Interviewer: What surface does this antibody Fv cover?

Designer: A mostly helical face, with neighbouring strands and loops, of an ABM domain-containing protein from Actinomycetes. All structures and binding changes here are computed, not measured.

Interviewer: The target is: MSYVLRAEWTIGEGHTDTVLKALAELGPLSRREPGNKIYQPYQAPDRPDVIHIFEVYEDESAFQAHIDSDHYQRLVIGTVAPLLVDRQRAVFHTLDL

The starting binder, numbered sequentially along each chain, is: VH: QVQLVESGGGSVQPGRSLRLSCEASGFDFSDYAMHWVRQPPGKGLEWVSSISPDGDVIAYADSVKGRFTISRDNARNSLYLQMNSLRLEDTAFYYCAKEGDEYLYGGMVLDYWGQGTLVTVSS VL: QSVLTQPPSASGTPGQRVTISCSGSSSNVGETYVYWYQQLPGTAPKLLIYRNNERASGVPDRFSGSRSGTSASLAISGLRSEDEADYYCAAADFDKLIPAVFGTGTKVTVL

Backbone model:
Amino acid sequence: MSYVLRAEWTIGEGHTDTVLKALAELGPLSRREPGNKIYQPYQAPDRPDVIHIFEVYEDESAFQAHIDSDHYQRLVIGTVAPLLVDRQRAVFHTLDL
Amino acid sequence: QVQLVESGGGSVQPGRSLRLSCEASGFDFSDYAMHWVRQPPGKGLEWVSSISPDGDVIAYADSVKGRFTISRDNARNSLYLQMNSLRLEDTAFYYCAKEGDEYLYGGMVLDYWGQGTLVTVSS
Amino acid sequence: QSVLTQPPSASGTPGQRVTISCSGSSSNVGETYVYWYQQLPGTAPKLLIYRNNERASGVPDRFSGSRSGTSASLAISGLRSEDEADYYCAAADFDKLIPAVFGTGTKVTVL
């Protein structure tokens, strides 16, 4: 069973490029975490101001290590969060089928 | 060298308005998000509002939404808080605060604060 | 609105160690760095600790911070009369997009 996160960030007007730049740094760092399986931002072509992130971790403790990391704190909390007007996160588990 | 100087406080009756100002110096004002934080006399700190460096992303505490308006003038290095429909519970010292550099602090922090300006709302 | 819980007071004699707890939630203390502010009587708050346990410039090494789970702690070792102040923890809340959720504050008295 893997731990799945789906995040949704709604970006304030004029800040999409700044958030994408932060994600360009955050993505590779997150994928290098020992417990990360997937870290994939995506967006709809007609809503570039809304970023979705599909994340898969080995378990909940691997996700906790991600949020405790320097790159999460600096880039997500320090850079991205002040530029958001809305934010959603949902937790899922993989089905072993 | 960073300085933040608040002004515009005073005593008013409930339902009236005040406009607070904060003059900034010693840093590149337009590069940093700015905040208002309040403190009722003898009580704790409460975050009130924030505004992004360019002014486009604004947030308010639920207790002030619809009554207070934050704004900034980057050409004048000034931050403002328009406070309408003031209530007794808005009585507090109001501090202007600078958001810190995330490379230095690793996340969000208010690294420099002004001296505060007192707003008293009383009948 | 949201608030982090601290004891209302703490006291010690000069040279003693005083600790101040800070209790939050998974969306604030559990997810973001904890900061500590010192507020001397009649003055504005001043940054004391950042990144859970790093001292701001000019802060003596007798101040230390820690975080575990949804709780944080500030310790003052070798207590001095100039440490008499109010102390506030703070963290962002990423679920609510609140940049600074403050603790209830702790008044430290040097006896």

VL Tyr33 rests against target Gln73, with a backbone hydrogen bond. What does aspartate in its place do to binding?

Designer: Predicted binding is about unchanged, so the start remains the incumbent, our best design so far. Aspartate keeps both contacts, suggesting that neither needs the ring.

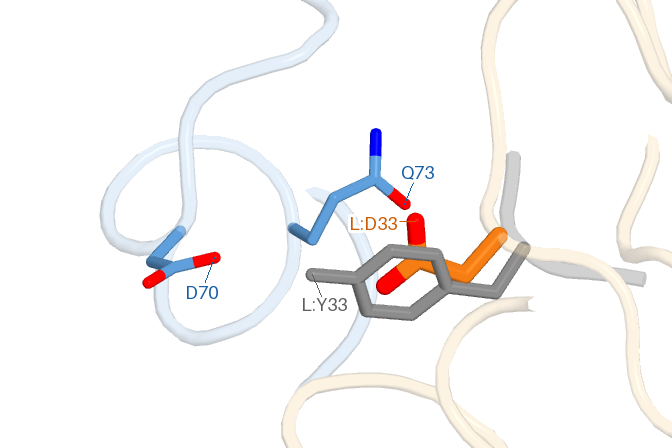
Aspartate in place of VL Tyr33, with the old side chain gray, the new one orange, and target Asp70 and Gln73 blue. Only one of the repeated predictions is pictured each time, with dashes for its possible hydrogen bonds; the text goes by what most predictions agree on, which may be fewer bonds.

Interviewer: Take lysine in place of VH Gly107, which grazes target Gln73 and Gly78, and isoleucine in place of VL Asp95, which salt-bridges target Arg87. Gain, loss or neutral?

Designer: A predicted loss. The mutant has no reliable modelled structure, but removing an acid and adding a base may suit this arginine-bearing surface poorly.

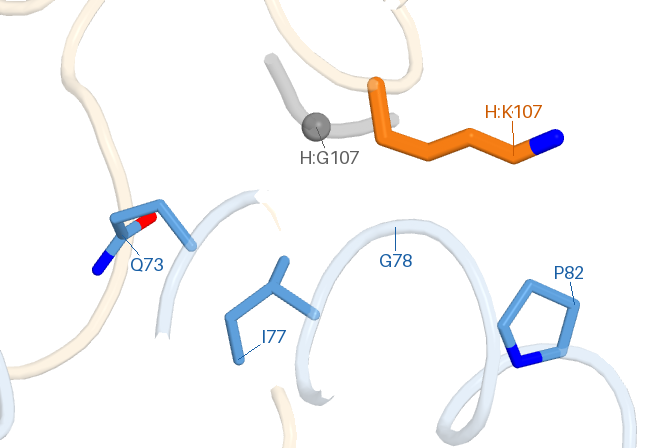
Lysine in place of VH Gly107, with target Gln73, Ile77, Gly78 and Pro82.

Interviewer: VL Glu31 touches target Ile67, hydrogen-bonds to Tyr72 and Gln73, and salt-bridges Arg87 and Arg89. Does a mutant with tryptophan there bind worse?

Designer: No, it is predicted to bind far better, and becomes the incumbent. Tryptophan keeps the hydrogen bonds and lies against target Phe63, Ile67, Tyr72 and both arginines, while VL Asp95 gains a salt bridge to Arg89. The broad ring probably buries this partly hydrophobic patch better.

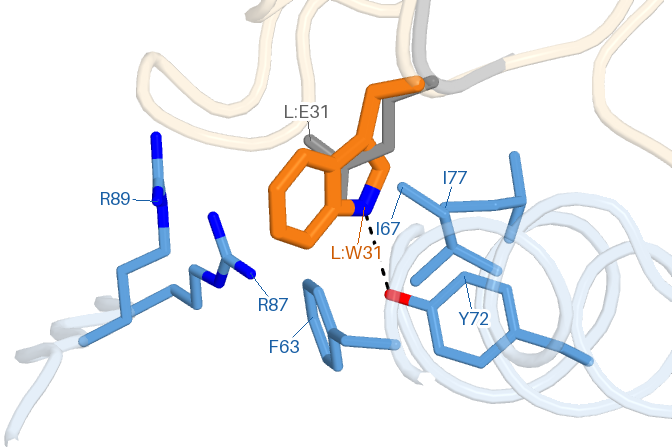
Tryptophan in place of VL Glu31, with target Phe63, Ile67, Tyr72, Arg87 and Arg89.

Interviewer: How would you categorise glutamine in place of the lightly touching VH Gly107, with tyrosine in place of VL Arg51, which salt-bridges target Asp70?

Designer: Affinity-reducing, by prediction. Glutamine hydrogen-bonds to target Gln73 and meets Ile77, but tyrosine finds no lasting partner. VH Asp54 also loses target His15, and VH Glu102 loses Gly78 and Thr79. The new contacts apparently cannot repay these losses and the missing salt bridge.

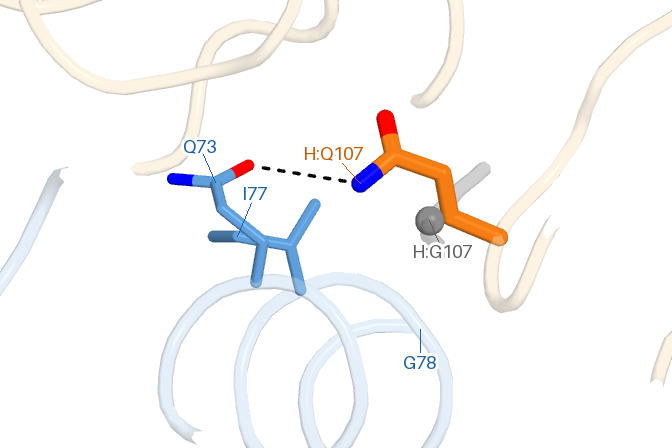
Glutamine in place of VH Gly107, with target Gln73, Ile77 and Gly78.

Interviewer: VL Phe94 nestles among target Val76, Ile77, Ala81, Leu84 and Arg87. Does binding rise with serine there, plus tyrosine again in place of VL Arg51?

Designer: No, predicted binding falls sharply. No dependable pose emerges, though giving up both a hydrophobic anchor and a salt bridge is a plausible cause.

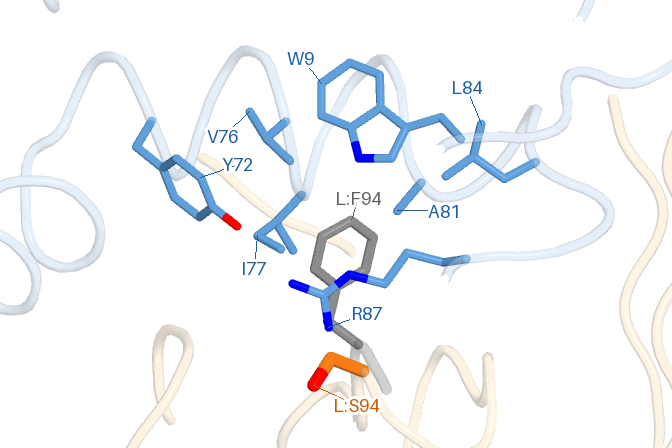
Serine in place of VL Phe94, overlaid on the incumbent's pose, with target Val76, Ile77, Ala81, Leu84 and Arg87.

Interviewer: What follows from aspartate in place of VH Val57, which touches target Leu83, and tyrosine in place of VL Asp95, partner to target Arg87 and Arg89?

Designer: Computed binding becomes much weaker, and the arrangement is uncertain. A charge beside leucine could be costly, as could losing the salt bridges.

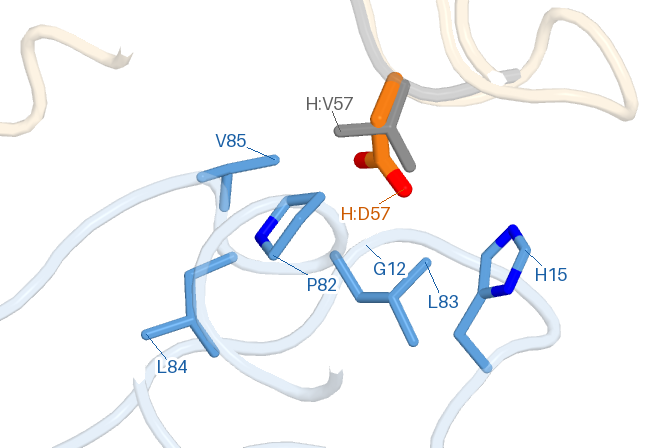
Aspartate in place of VH Val57, overlaid on the incumbent's pose, with target His15, Pro82 and Leu83.

Interviewer: Consider glutamine in place of VH Met108, which touches target Pro82, and tryptophan in place of VL Tyr33, now hydrogen-bonded to target Asp70 as well as Gln73. Gain, loss or neutral?

Designer: A predicted gain, and both join the incumbent. Glutamine keeps target Pro82 and reaches Ile77. Tryptophan keeps its Gln73 contacts and trades the Asp70 hydrogen bond for packing. Wider coverage of the helical face may explain it, but neither substitution can take sole credit.

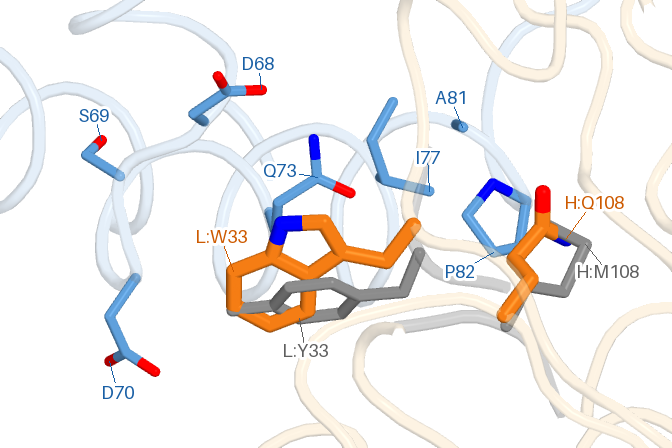
Tryptophan in place of VL Tyr33 and glutamine in place of VH Met108, with target Asp70, Gln73, Ile77 and Pro82.

Interviewer: VL Gly30 makes a backbone hydrogen bond to target Gln64, and VL Leu97 lies along target Leu84 through Arg87. Is binding worse with proline and tyrosine in their respective places?

Designer: Yes, far worse in the prediction. Proline makes no stable contact, and tyrosine retains only Arg87. Despite added contacts elsewhere, VL Trp31 loses target Phe63 and Ile67, suggesting that its loop shifts.

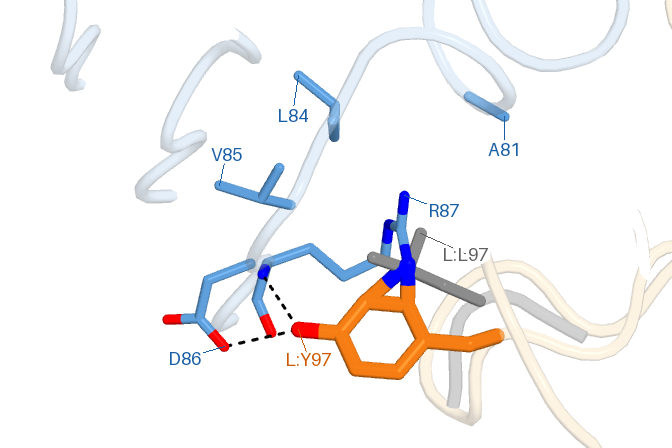
Tyrosine in place of VL Leu97, with target Leu84, Val85, Asp86 and Arg87.

Interviewer: VH Glu102 touches target Arg74 and Gly78 and hydrogen-bonds to Thr79. How do you classify tyrosine there, with aspartate in place of VL Phe94, in its hydrophobic patch?

Designer: Strongly affinity-reducing, as computed. Without a trustworthy pose, I can only infer that a carboxylate is poorly accommodated among those nonpolar side chains; the tyrosine may contribute too.

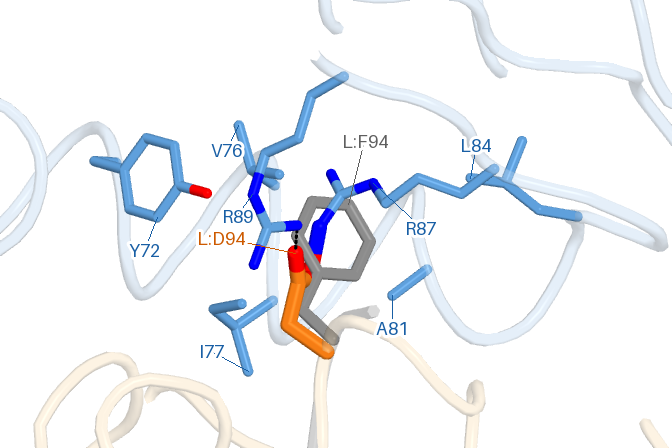
Aspartate in place of VL Phe94, with target Val76, Ile77, Leu84 and Arg87.

Interviewer: Does binding rise with just leucine in place of VL Gly30, the partner of target Gln64?

Designer: No, it is predicted to fall steeply. Leucine has no persistent contact, and VL Trp31 loses target Phe63 and Tyr72, although other residues gain contacts. Taken with the proline mutant, this suggests glycine permits a loop shape that seats the tryptophan.

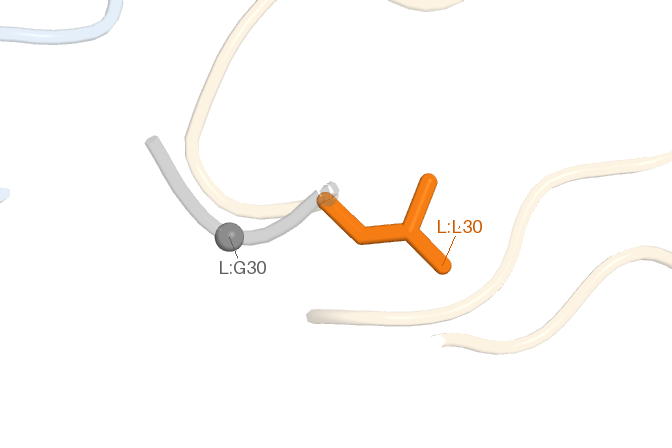
Leucine in place of VL Gly30, with no target residue near enough to draw.

Interviewer: What happens with tryptophan in place of VH Tyr103, which leans on target Arg74, and phenylalanine in place of VL Thr32, which touches target Ile77?

Designer: Expected binding becomes much weaker. The two larger rings might crowd the helical face, but the geometry is too uncertain to tell.

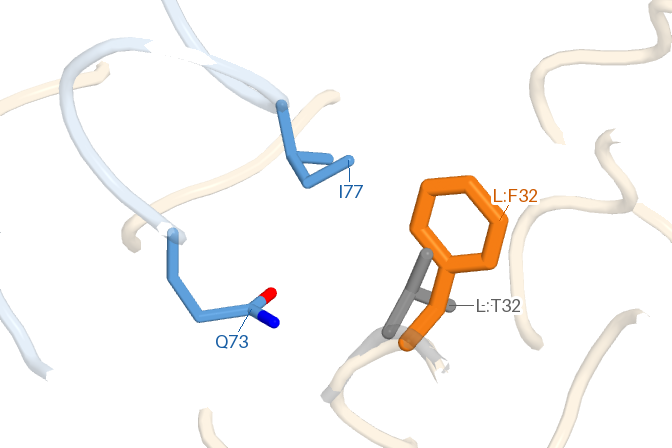
Phenylalanine in place of VL Thr32, overlaid on the incumbent's pose, with target Gln73 and Ile77.

Interviewer: Take aspartate in place of VH Glu99, which skims target Gly78 and Pro82, and histidine in place of VL Phe94, in the patch around target Val76. Gain, loss or neutral?

Designer: A large predicted loss. Aspartate makes no lasting contact. Histidine hydrogen-bonds to target Tyr72 and Arg87 but abandons Val76, Ala81 and Leu84, and the VH contacts rearrange. Polar bonds seem a poor exchange for that hydrophobic packing.

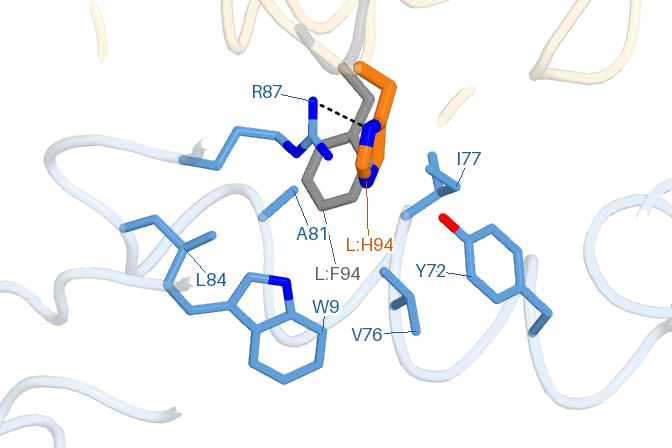
Histidine in place of VL Phe94, with target Tyr72, Val76, Ile77, Leu84 and Arg87.

Interviewer: Is binding worse with tryptophan again in place of VH Tyr103, beside target Arg74, but serine in place of VL Thr32, beside target Ile77?

Designer: Yes, it is predicted to be worse. Both now only brush those partners, which probably outweighs a hydrogen bond gained by VL Trp33. Since the earlier phenylalanine mutant shares VH Trp103 and suffers more, serine appears better tolerated than phenylalanine here.

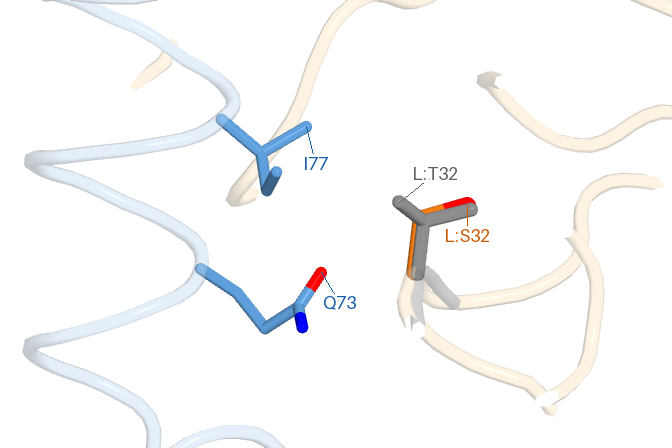
Serine in place of VL Thr32, with target Gln73 and Ile77.

Interviewer: Which category fits lysine in place of VL Arg51, the partner of target Asp70, with serine in place of VL Phe94, which spans the patch from target Val76 to Arg87?

Designer: Strongly affinity-reducing, in the model. Lysine hardly reaches Asp70, and serine offers only a hydrogen bond to Arg87. Positive charge alone does not preserve the salt bridge here, and serine probably leaves the hydrophobic patch unfilled.

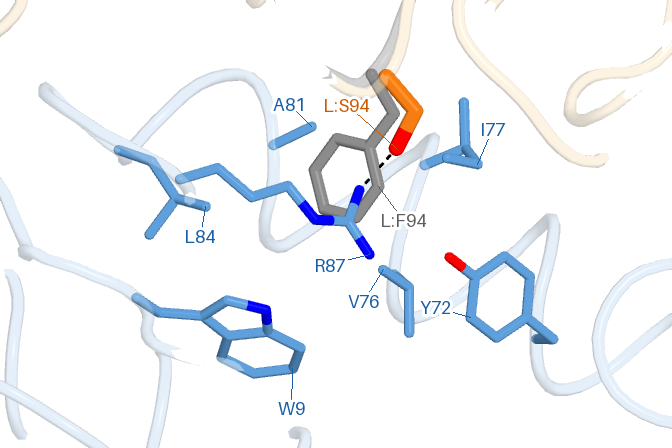
Serine in place of VL Phe94, with target Val76, Ile77, Ala81, Leu84 and Arg87.

Interviewer: Does binding rise with serine in place of VH Ala33, which has no regular target contact, and leucine in place of VH Glu102, which meets target Arg74, Gly78 and Thr79?

Designer: Yes, predicted binding rises, making this the incumbent. Serine stays out of contact, and leucine keeps only Gly78. Hydrogen bonds form from VH Gln108 and VL Trp33 to the backbones of target Ile77 and Asp68, respectively, and from VL Ser26 to target Arg89, while those to target His15 and Gln64 disappear. The local contacts do not explain the gain; the interface may settle differently.

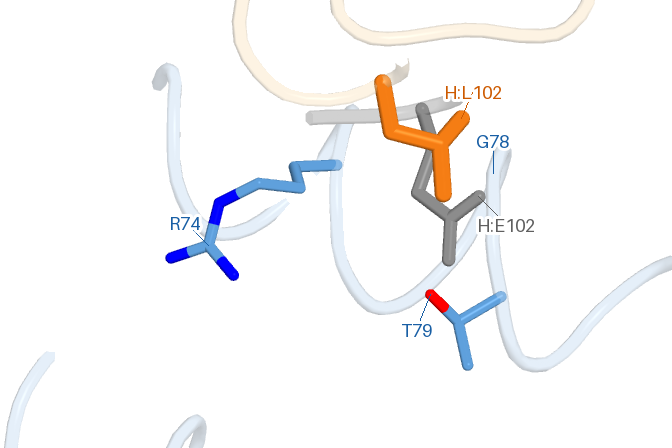
Leucine in place of VH Glu102, with target Arg74, Gly78 and Thr79.

Interviewer: Which design is best overall?

Designer: That one, carrying VH Ser33, Leu102 and Gln108 with VL Trp31 and Trp33. Its interface is confidently modelled, and its predicted binding is far better than the start's. Its sequence is: VH: QVQLVESGGGSVQPGRSLRLSCEASGFDFSDYSMHWVRQPPGKGLEWVSSISPDGDVIAYADSVKGRFTISRDNARNSLYLQMNSLRLEDTAFYYCAKEGDLYLYGGQVLDYWGQGTLVTVSS VL: QSVLTQPPSASGTPGQRVTISCSGSSSNVGWTWVYWYQQLPGTAPKLLIYRNNERASGVPDRFSGSRSGTSASLAISGLRSEDEADYYCAAADFDKLIPAVFGTGTKVTVL

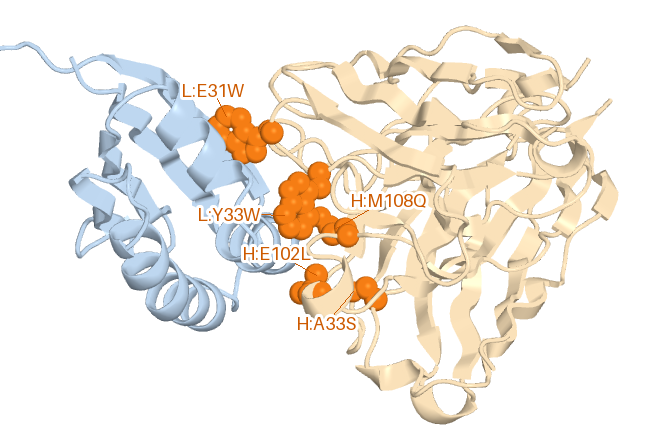
The final complex, with the target pale blue, the binder pale orange and the substituted side chains as orange spheres.

Interviewer: What does this target want from a binder?

Designer: The predictions favor large aromatics on VL: Trp31 against target Phe63, Ile67 and Tyr72, and Phe94 among Val76, Ile77, Ala81 and Leu84. Around them they favor complementary charges, with VL Arg51 facing target Asp70, VL Arg67 facing Asp68, and VL Asp95 facing Arg87 and Arg89. VL Trp33, VH Gln108 and VH Leu102 suit the helical face, though their support comes only from paired substitutions.

They disfavor replacing VL Gly30 or putting polar residues in place of VL Phe94. More tentatively, they argue against breaking the salt bridges or disturbing the packing of VL Thr32, VL Leu97, VH Val57 and VH Tyr103.